Q: The target is a nucleotidyltransferase domain-containing protein from the FCB group: MIMTTNDRILDMVDKLGDVPDDMQRDLARGVAILKEAGCQQVYVFGSIAEGHVRPDSDIDFAVRGCPAKLFFKLQGRLLVELRRSADLIDLDADPDLAAFLEREAAMIHVD

The starting binder is an antibody Fv: VH: QVQLVESGGGLVKPGGSLRLSCAASGFSFSDFRMTWIRQAPGQGLEWVSYINAFIDVTYYADSVKGRFTISRDNAKNSLFLQMNSLRVEDTAVYYCARYDRQTDSYVWGQGTTVTVSS VL: DIQMTQSPSSLSASVGDRVTITCRASQSILSFLNWYQQKPGKAPKLLIYAASSLASGVPSRFSGSGSGTDFTLTISSLQPEDFATYYCQQDLAYQPMTFGQGTRLEIK

Computed backbone of the complex, before any changes:
């Protein structure tokens, strides 16, 4: 089955459950930005993955399969298009961190 | 303070070309996604094309793919739409628009009129 | 593409009336829906964003509601300056954004 970006956003909303409305908007925009750039897999970690979201929590994105030359520009796009702070981690560039997050079940796949 | 001023519209025969420009001021142009939207006489609004900030990924409506090219020059604070192989159906007011993340909507220019007629 | 269908296509009403315009999306757009007002010869003006948030400088007689696929714009007491065409617009994933076909509001 081929999923559109809209389908991926709707599936993410179902997976994550209740988050503040403006965080839901920023999650949707962030996933769209990352998928548009060609990132193959998008995850969230941190407070969202742990279920401890506060109204002003940051968003922690992690990705696989992003074109490495675009990573810095993607951080820039998130900075100017999202309202809240977001971090972006390239799991391909840090295999030890990727293994840690996977081992601890500390990420939710959101695309 | 934010201003978007479109230019380059006019009368052109079918099969002809026009280049629209949008001069931006009052904001950091290079940080913003930019869009063209058009409205045919007596008709509704139709998205035409957009170009992202930082990453020059472009998107086009099916009705203009292969004929229109969006581009930007961040040093000149300018957005462009090159329109080739124009058809009568392309007759419209063309609006330049800037994405506004506070409302998830757009700040619009006043438009420039393109008339494609024999 | 996500199709946006407005109803009615046109409407006549008197000053002071309550006016309701609806917009239906062909699939869920969450709350990523904007309402615009457009007067002849002018660019569209944002009225409502995020389905229900009132844009700056817009009178409180305008309100929006809905989520998912069904959305409503309400004018609680129509004023003479509300003669215009109204458009809904979705932007769930940036591409492709789409607009409803418009609702033309005429005053009797």

Where do they meet?

A: On a mostly helical surface. The heavy chain (HC) faces Glu36 and the stretch from Lys73 to Arg83, the light chain (LC) faces Thr5 to Val13, and both reach Arg25, Arg29 and Glu81. Antibody residues are labelled HC or LC and numbered sequentially along each chain; unlabelled residues are the target's. All structures and binding changes here are computed, not measured in the lab. Each design is compared with the reference, the best design so far.

Q: Is HC Val57Glu harmful or helpful to the complex?

A: Harmful, by prediction. The CDR-H2 valine only grazes Glu36. Glutamate finds no steady partner, and HC Asn52 loses its hydrogen bond to Glu36. An added acid may be unwelcome near that carboxylate.

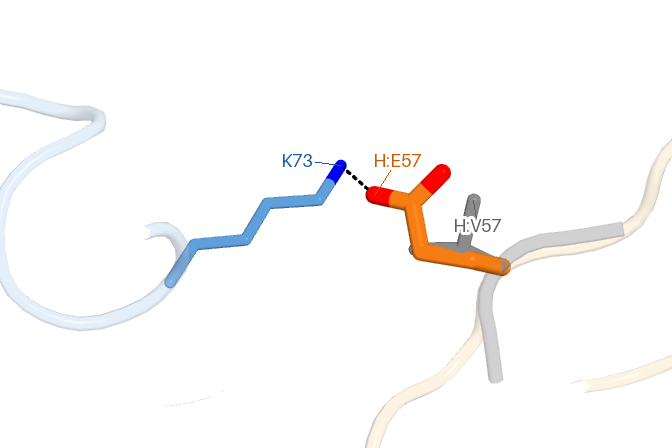
HC Val57Glu near Lys73, with the old binder laid onto the new pose; in close-ups the old side chain is gray, the new one orange and target residues blue. Each close-up shows one of several predicted models, with close polar atoms joined by dashes; the description keeps to bonds found in a majority of the models.

Q: Would LC Tyr94Arg be a step backward?

A: Yes, predicted binding worsens sharply. This CDR-L3 tyrosine lies against Arg29, Ala32 and Ile33 and hydrogen-bonds to Glu81. The mutant cannot be placed reliably, but losing the ring and putting a positive charge beside Arg29 are plausible causes.

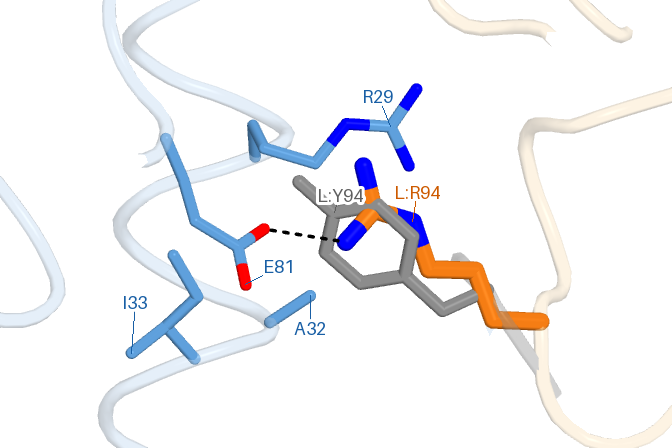
LC Tyr94Arg with Arg29, Ala32, Ile33 and Glu81.

Q: If we swap in HC Phe54Val, does the binder hold on any differently?

A: Yes, it is predicted to lose much of its hold. The CDR-H2 phenylalanine rests on Gly76, Arg77 and Val80. With valine no trustworthy arrangement emerges; it is probably too short to cover the surface that glycine leaves open.

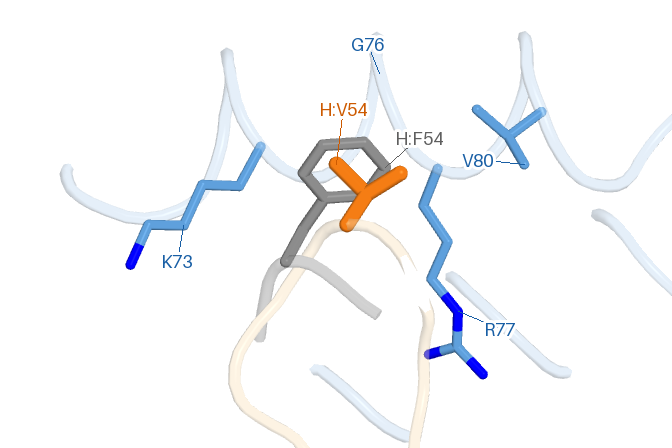
HC Phe54Val with Lys73, Gly76, Arg77 and Val80.

Q: Predict the outcome of HC Arg33Tyr.

A: Complex formation is predicted to be strongly disfavoured. The CDR-H1 arginine forms a salt bridge with Glu81, though it also sits near the like charge of Arg77. The tyrosine complex is too uncertain to read, but the result suggests the bridge is worth more than the repulsion costs.

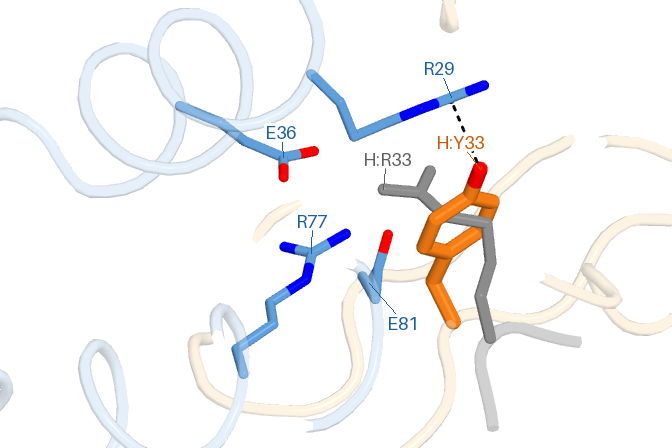
HC Arg33Tyr with Arg29, Glu36, Arg77 and Glu81.

Q: Does LC Leu30Val help or harm?

A: It is predicted to do great harm. The CDR-L1 leucine nestles against Leu10 and Val13, and the mutant has no dependable binding geometry. Valine is also hydrophobic, but being shorter and branched near the backbone, it may fall short of this patch.

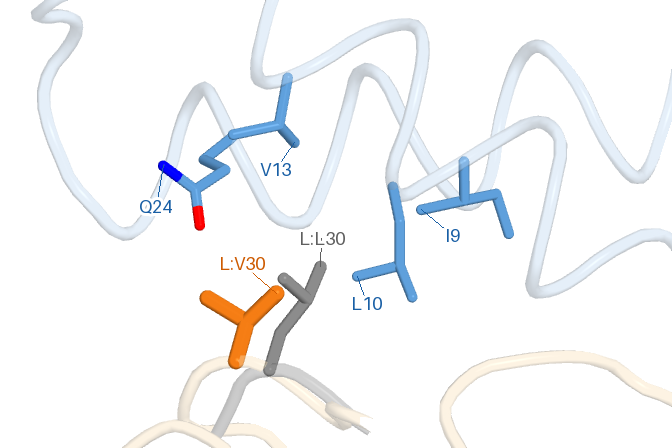
LC Leu30Val with Ile9, Leu10, Val13 and Gln24.

Q: Would LC Ala93Pro set the binder back?

A: No, the prediction is more like standing still. In CDR-L3, alanine touches Thr5, whereas proline meets Ala28 and Arg29. LC Ser31 gains a hydrogen bond to Arg25 while CDR-H2 sheds some packing, so gains and losses may cancel. Alanine stays.

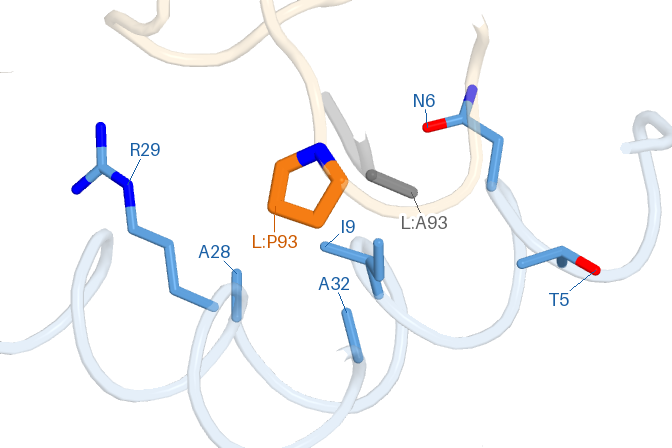
LC Ala93Pro with Thr5, Asn6, Ala28 and Arg29.

Q: With HC Asp104Thr, does the hold change?

A: Yes, the predicted hold is far weaker. This CDR-H3 aspartate forms salt bridges with Arg25, Arg29 and Arg83. Threonine still touches Arg25 but cannot pair with those charges, and the backbone hydrogen bonds from HC Arg101 and HC Gln102 to Arg83 disappear too. The acid appears to anchor the loop in the arginine cluster.

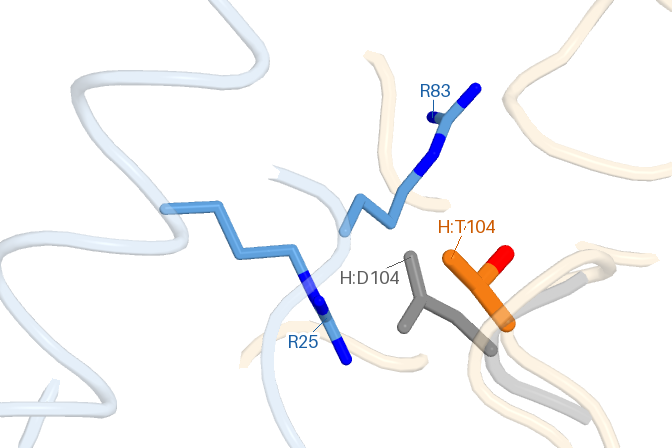
HC Asp104Thr with Arg25 and Arg83, the old binder laid onto the new pose.

Q: What is the forecast for LC Ala93Thr?

A: Complex formation is predicted to be disfavoured. Threonine touches Asn6 instead of Thr5, and neighbouring LC Tyr94 loses its packing on Arg29 and its hydrogen bond to Glu81. Since proline is tolerated, the trouble may be threonine's branched, polar shape unsettling that neighbour, more than size alone.

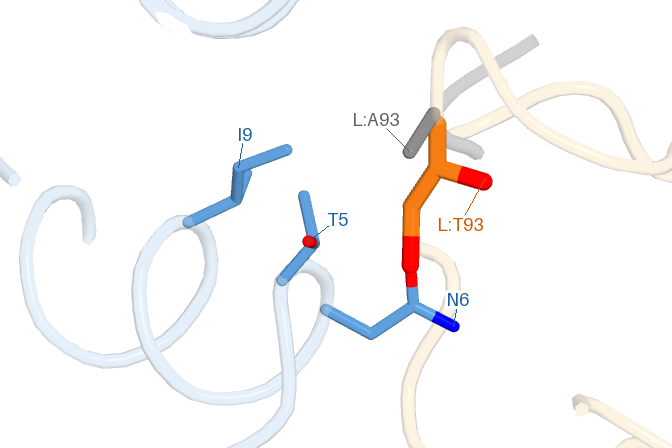
LC Ala93Thr with Thr5, Asn6 and Ile9.

Q: Is HC Phe54Tyr helpful or harmful?

A: Harmful in the prediction, though less so than valine. Tyrosine keeps the contacts with Gly76, Arg77 and Val80, and its hydroxyl gains no partner. The losses are distant: LC Phe32 leaves Ala28, and LC Tyr94 leaves Arg29 and Glu81. The local contacts do not explain this.

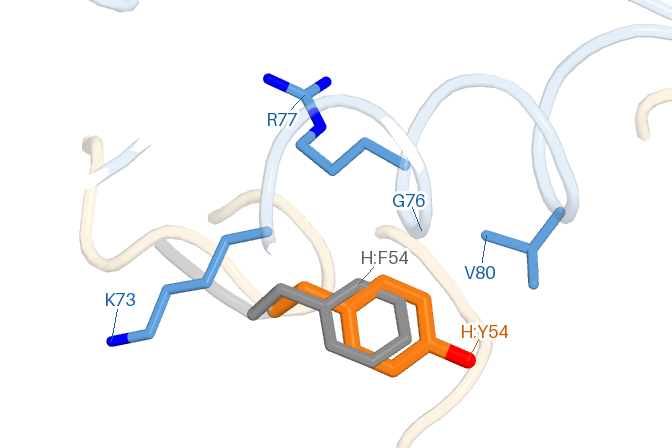
HC Phe54Tyr with Lys73, Gly76, Arg77 and Val80.

Q: Would LC Gln27His be a step backward?

A: Yes, predicted binding worsens. The CDR-L1 glutamine just brushes Asn6 and Asp7, and histidine makes no lasting contact. The salt bridge from HC Arg33 to Glu81 also goes, with no evident link to this peripheral change.

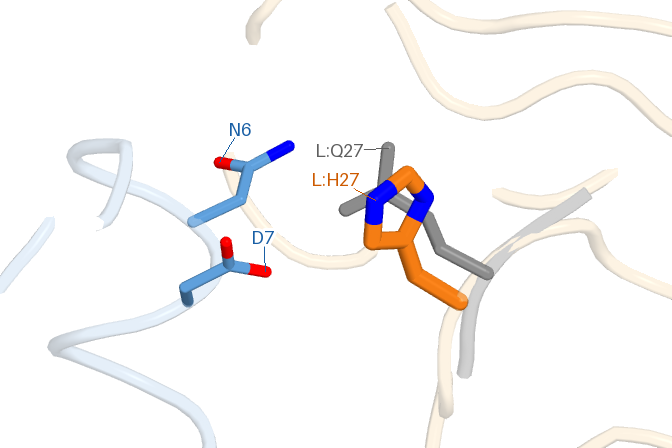
LC Gln27His with Asn6 and Asp7.

Q: If we swap in LC Ser28Arg, is the hold any different?

A: Yes, it is predicted to hold on better. The CDR-L1 serine touches Leu10. Arginine keeps that contact and reaches Asp14 to form a salt bridge, while HC Phe54 gains packing on Lys73. A long chain with a charged tip seems to suit a hydrophobic patch bordered by an acid. This design becomes the reference.

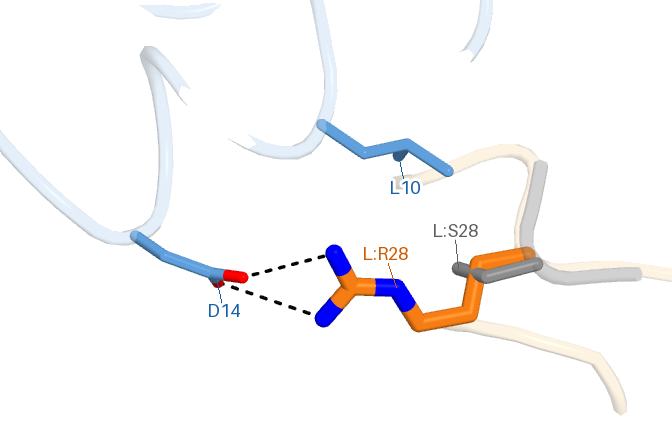
LC Ser28Arg with Leu10 and Asp14.

Q: Predict the effect of HC Gln102Asp on complex formation.

A: It is predicted to be favoured. In the reference this CDR-H3 glutamine only skims Arg83, and aspartate has no steady contact, so direct contacts do not explain the gain. Extra negative charge may suit the arginine-rich surface from a distance. Elsewhere, the backbones of HC Asp31 and LC Ser31 gain hydrogen bonds to Arg77 and Arg25, respectively, while HC Tyr50 and HC Asn52 lose theirs to Glu36 and Arg77. The reference now carries LC Ser28Arg/HC Gln102Asp.

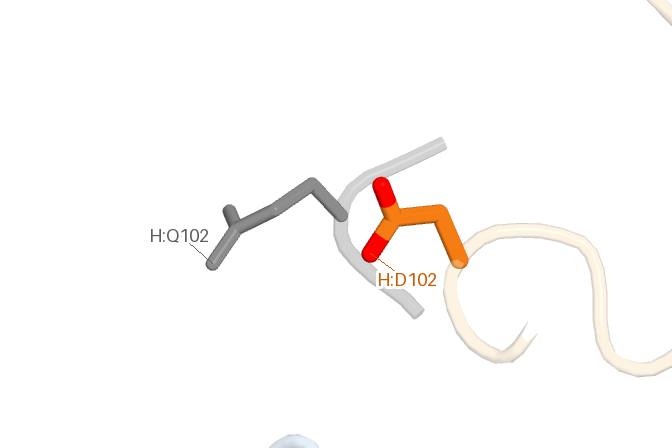
HC Gln102Asp, with no target residue close enough to be drawn.

Q: Is LC Leu92His harmful or helpful?

A: Very harmful, as modelled. In the reference this CDR-L3 leucine sits against Asn6, Ile9 and Leu10, and its backbone hydrogen-bonds to Arg29. Histidine trades all that for a hydrogen bond to Asn6. The binder shifts, and HC Arg33 loses its bridge to Glu81. A polar ring seems a poor substitute on this largely hydrophobic patch.

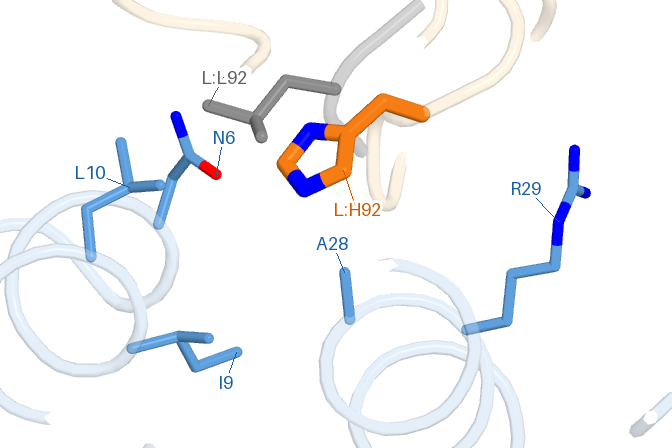
LC Leu92His with Asn6, Ile9, Leu10 and Arg29.

Q: Would LC Phe32Val be a setback?

A: Yes, a large predicted one. The CDR-L1 phenylalanine lies across Arg25, Ala28 and Arg29, while valine reaches only Arg25. The binder moves, and HC Arg33 loses a salt bridge it makes with Glu36 in the reference and ends up near the like charge of Arg29. The ring probably helps seat the antibody on this helix.

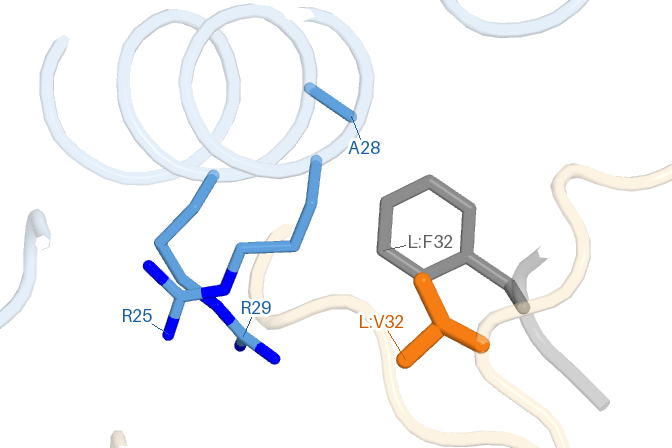
LC Phe32Val with Arg25, Ala28 and Arg29.

Q: If we revert with LC Arg28Ser, does the binder hold on differently?

A: Not really; the prediction is about the same. Serine keeps Leu10 and gives up the Asp14 bridge, while HC Tyr99 gains hydrogen bonds to Arg25 and Arg29, perhaps compensating. With HC Asp102 present the bridge looks dispensable, which tempers the earlier result. The reference keeps arginine.

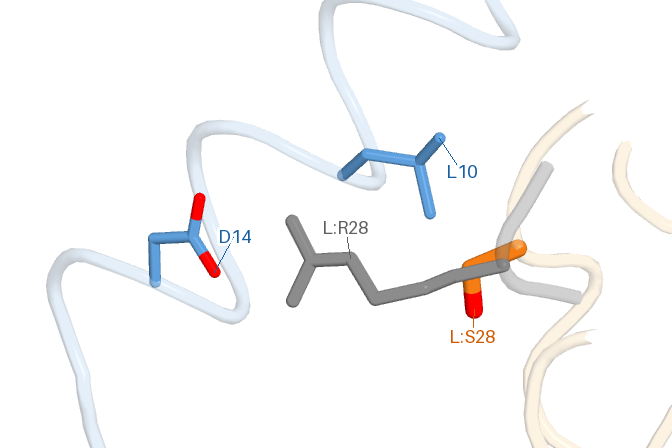
LC Arg28Ser with Leu10 and Asp14.

Q: What outcome is expected for LC Phe32Trp?

A: Complex formation is predicted to be heavily disfavoured. Tryptophan keeps Arg25 and Ala28 and adds Ile9 and Gln24, but loses Arg29. The bridge from HC Arg33 to Glu36 goes too. Valine gives up the same Arg29 contact and bridge, suggesting that a precise fit matters more than the area covered.

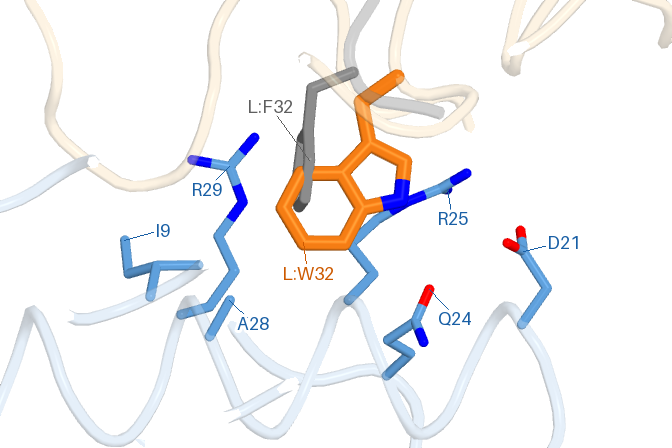
LC Phe32Trp with Ile9, Gln24, Arg25, Ala28 and Arg29.

Q: Does HC Asp104Glu harm or help the complex?

A: It is predicted to harm it. Glutamate retains the salt bridges to Arg25, Arg29 and Arg83, but HC Arg101 loses its hydrogen bond to the Val80 backbone, and HC Arg33 its bridge to Glu36. The extra methylene may nudge the heavy chain out of place. Together with the larger loss for threonine, this suggests that charge matters most, and length as well.

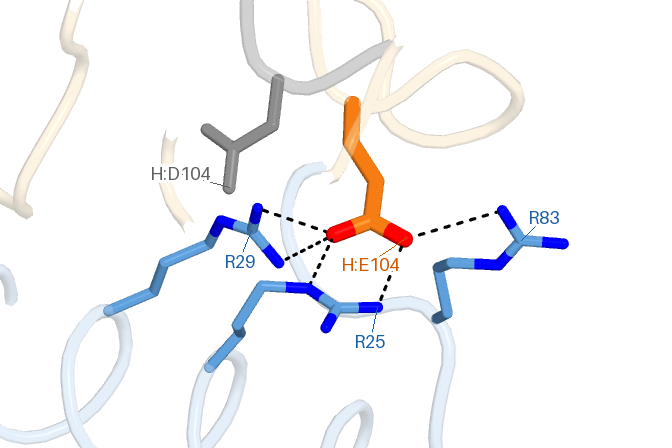
HC Asp104Glu with Arg25, Arg29 and Arg83.

Q: Would HC Tyr59Ser be a step backward?

A: Yes, predicted binding worsens greatly. The CDR-H2 tyrosine has only a glancing contact with Glu36 in the reference, and serine has no steady one. That hardly explains so large a drop. HC Arg33 loses Glu81 and LC Ser31 loses Asp21, so the ring may support the surrounding loops.

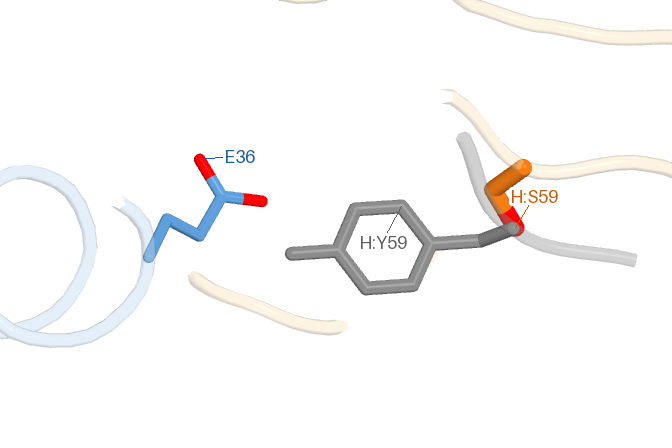
HC Tyr59Ser with Glu36.

Q: Which design is best overall?

A: LC Ser28Arg/HC Gln102Asp, which is predicted to bind far better than the start, with a confidently modelled interface: VH: QVQLVESGGGLVKPGGSLRLSCAASGFSFSDFRMTWIRQAPGQGLEWVSYINAFIDVTYYADSVKGRFTISRDNAKNSLFLQMNSLRVEDTAVYYCARYDRDTDSYVWGQGTTVTVSS VL: DIQMTQSPSSLSASVGDRVTITCRASQRILSFLNWYQQKPGKAPKLLIYAASSLASGVPSRFSGSGSGTDFTLTISSLQPEDFATYYCQQDLAYQPMTFGQGTRLEIK

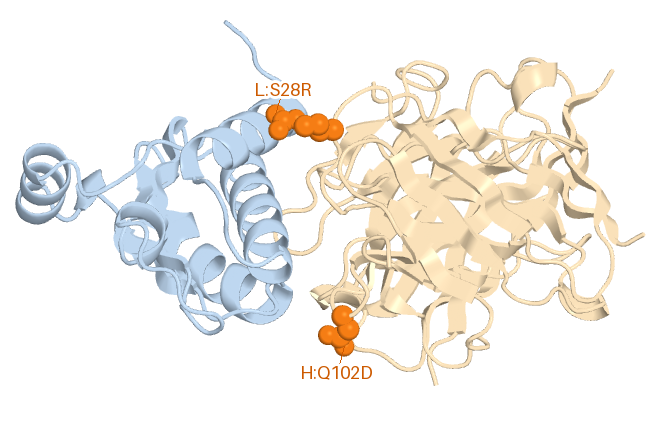
The whole final complex, with the target pale blue, the binder pale orange and the side chains that differ from the start as orange spheres.

Q: What does this target want from a binder?

A: The predictions favour matched charges surrounded by closely fitted packing. The cluster of Arg25, Arg29 and Arg83 takes a short acid at HC Asp104, and LC Asp91 also pairs with Arg29. Glu36 and Glu81 take a positive partner at HC Arg33. HC Arg101 hydrogen-bonds to the backbone of Val80 and Leu82, although neither it nor LC Asp91 is tested by mutation.

Among the residues tried, phenylalanine is favoured at HC 54, against the helix bearing Arg77, and at LC 32, across Arg25, Ala28 and Arg29. Tyrosine is favoured at LC 94, where it combines packing with a hydrogen bond to Glu81, and less explicably at HC 59. The patch of Ile9, Leu10 and Val13 prefers leucines at LC 30 and LC 92.

The predicted gains come at the margins: aspartate at HC 102, apparently indirectly, and arginine at LC 28, whose benefit is doubtful once that aspartate is present. The predictions argue against shrinking or enlarging the fitted rings, shortening or adding polarity to the leucines, neutralising HC Arg33 or HC Asp104, and adding like charges near Glu36 or Arg29. Even lightly touching positions, such as LC 27 and LC 93, cannot be assumed free to change.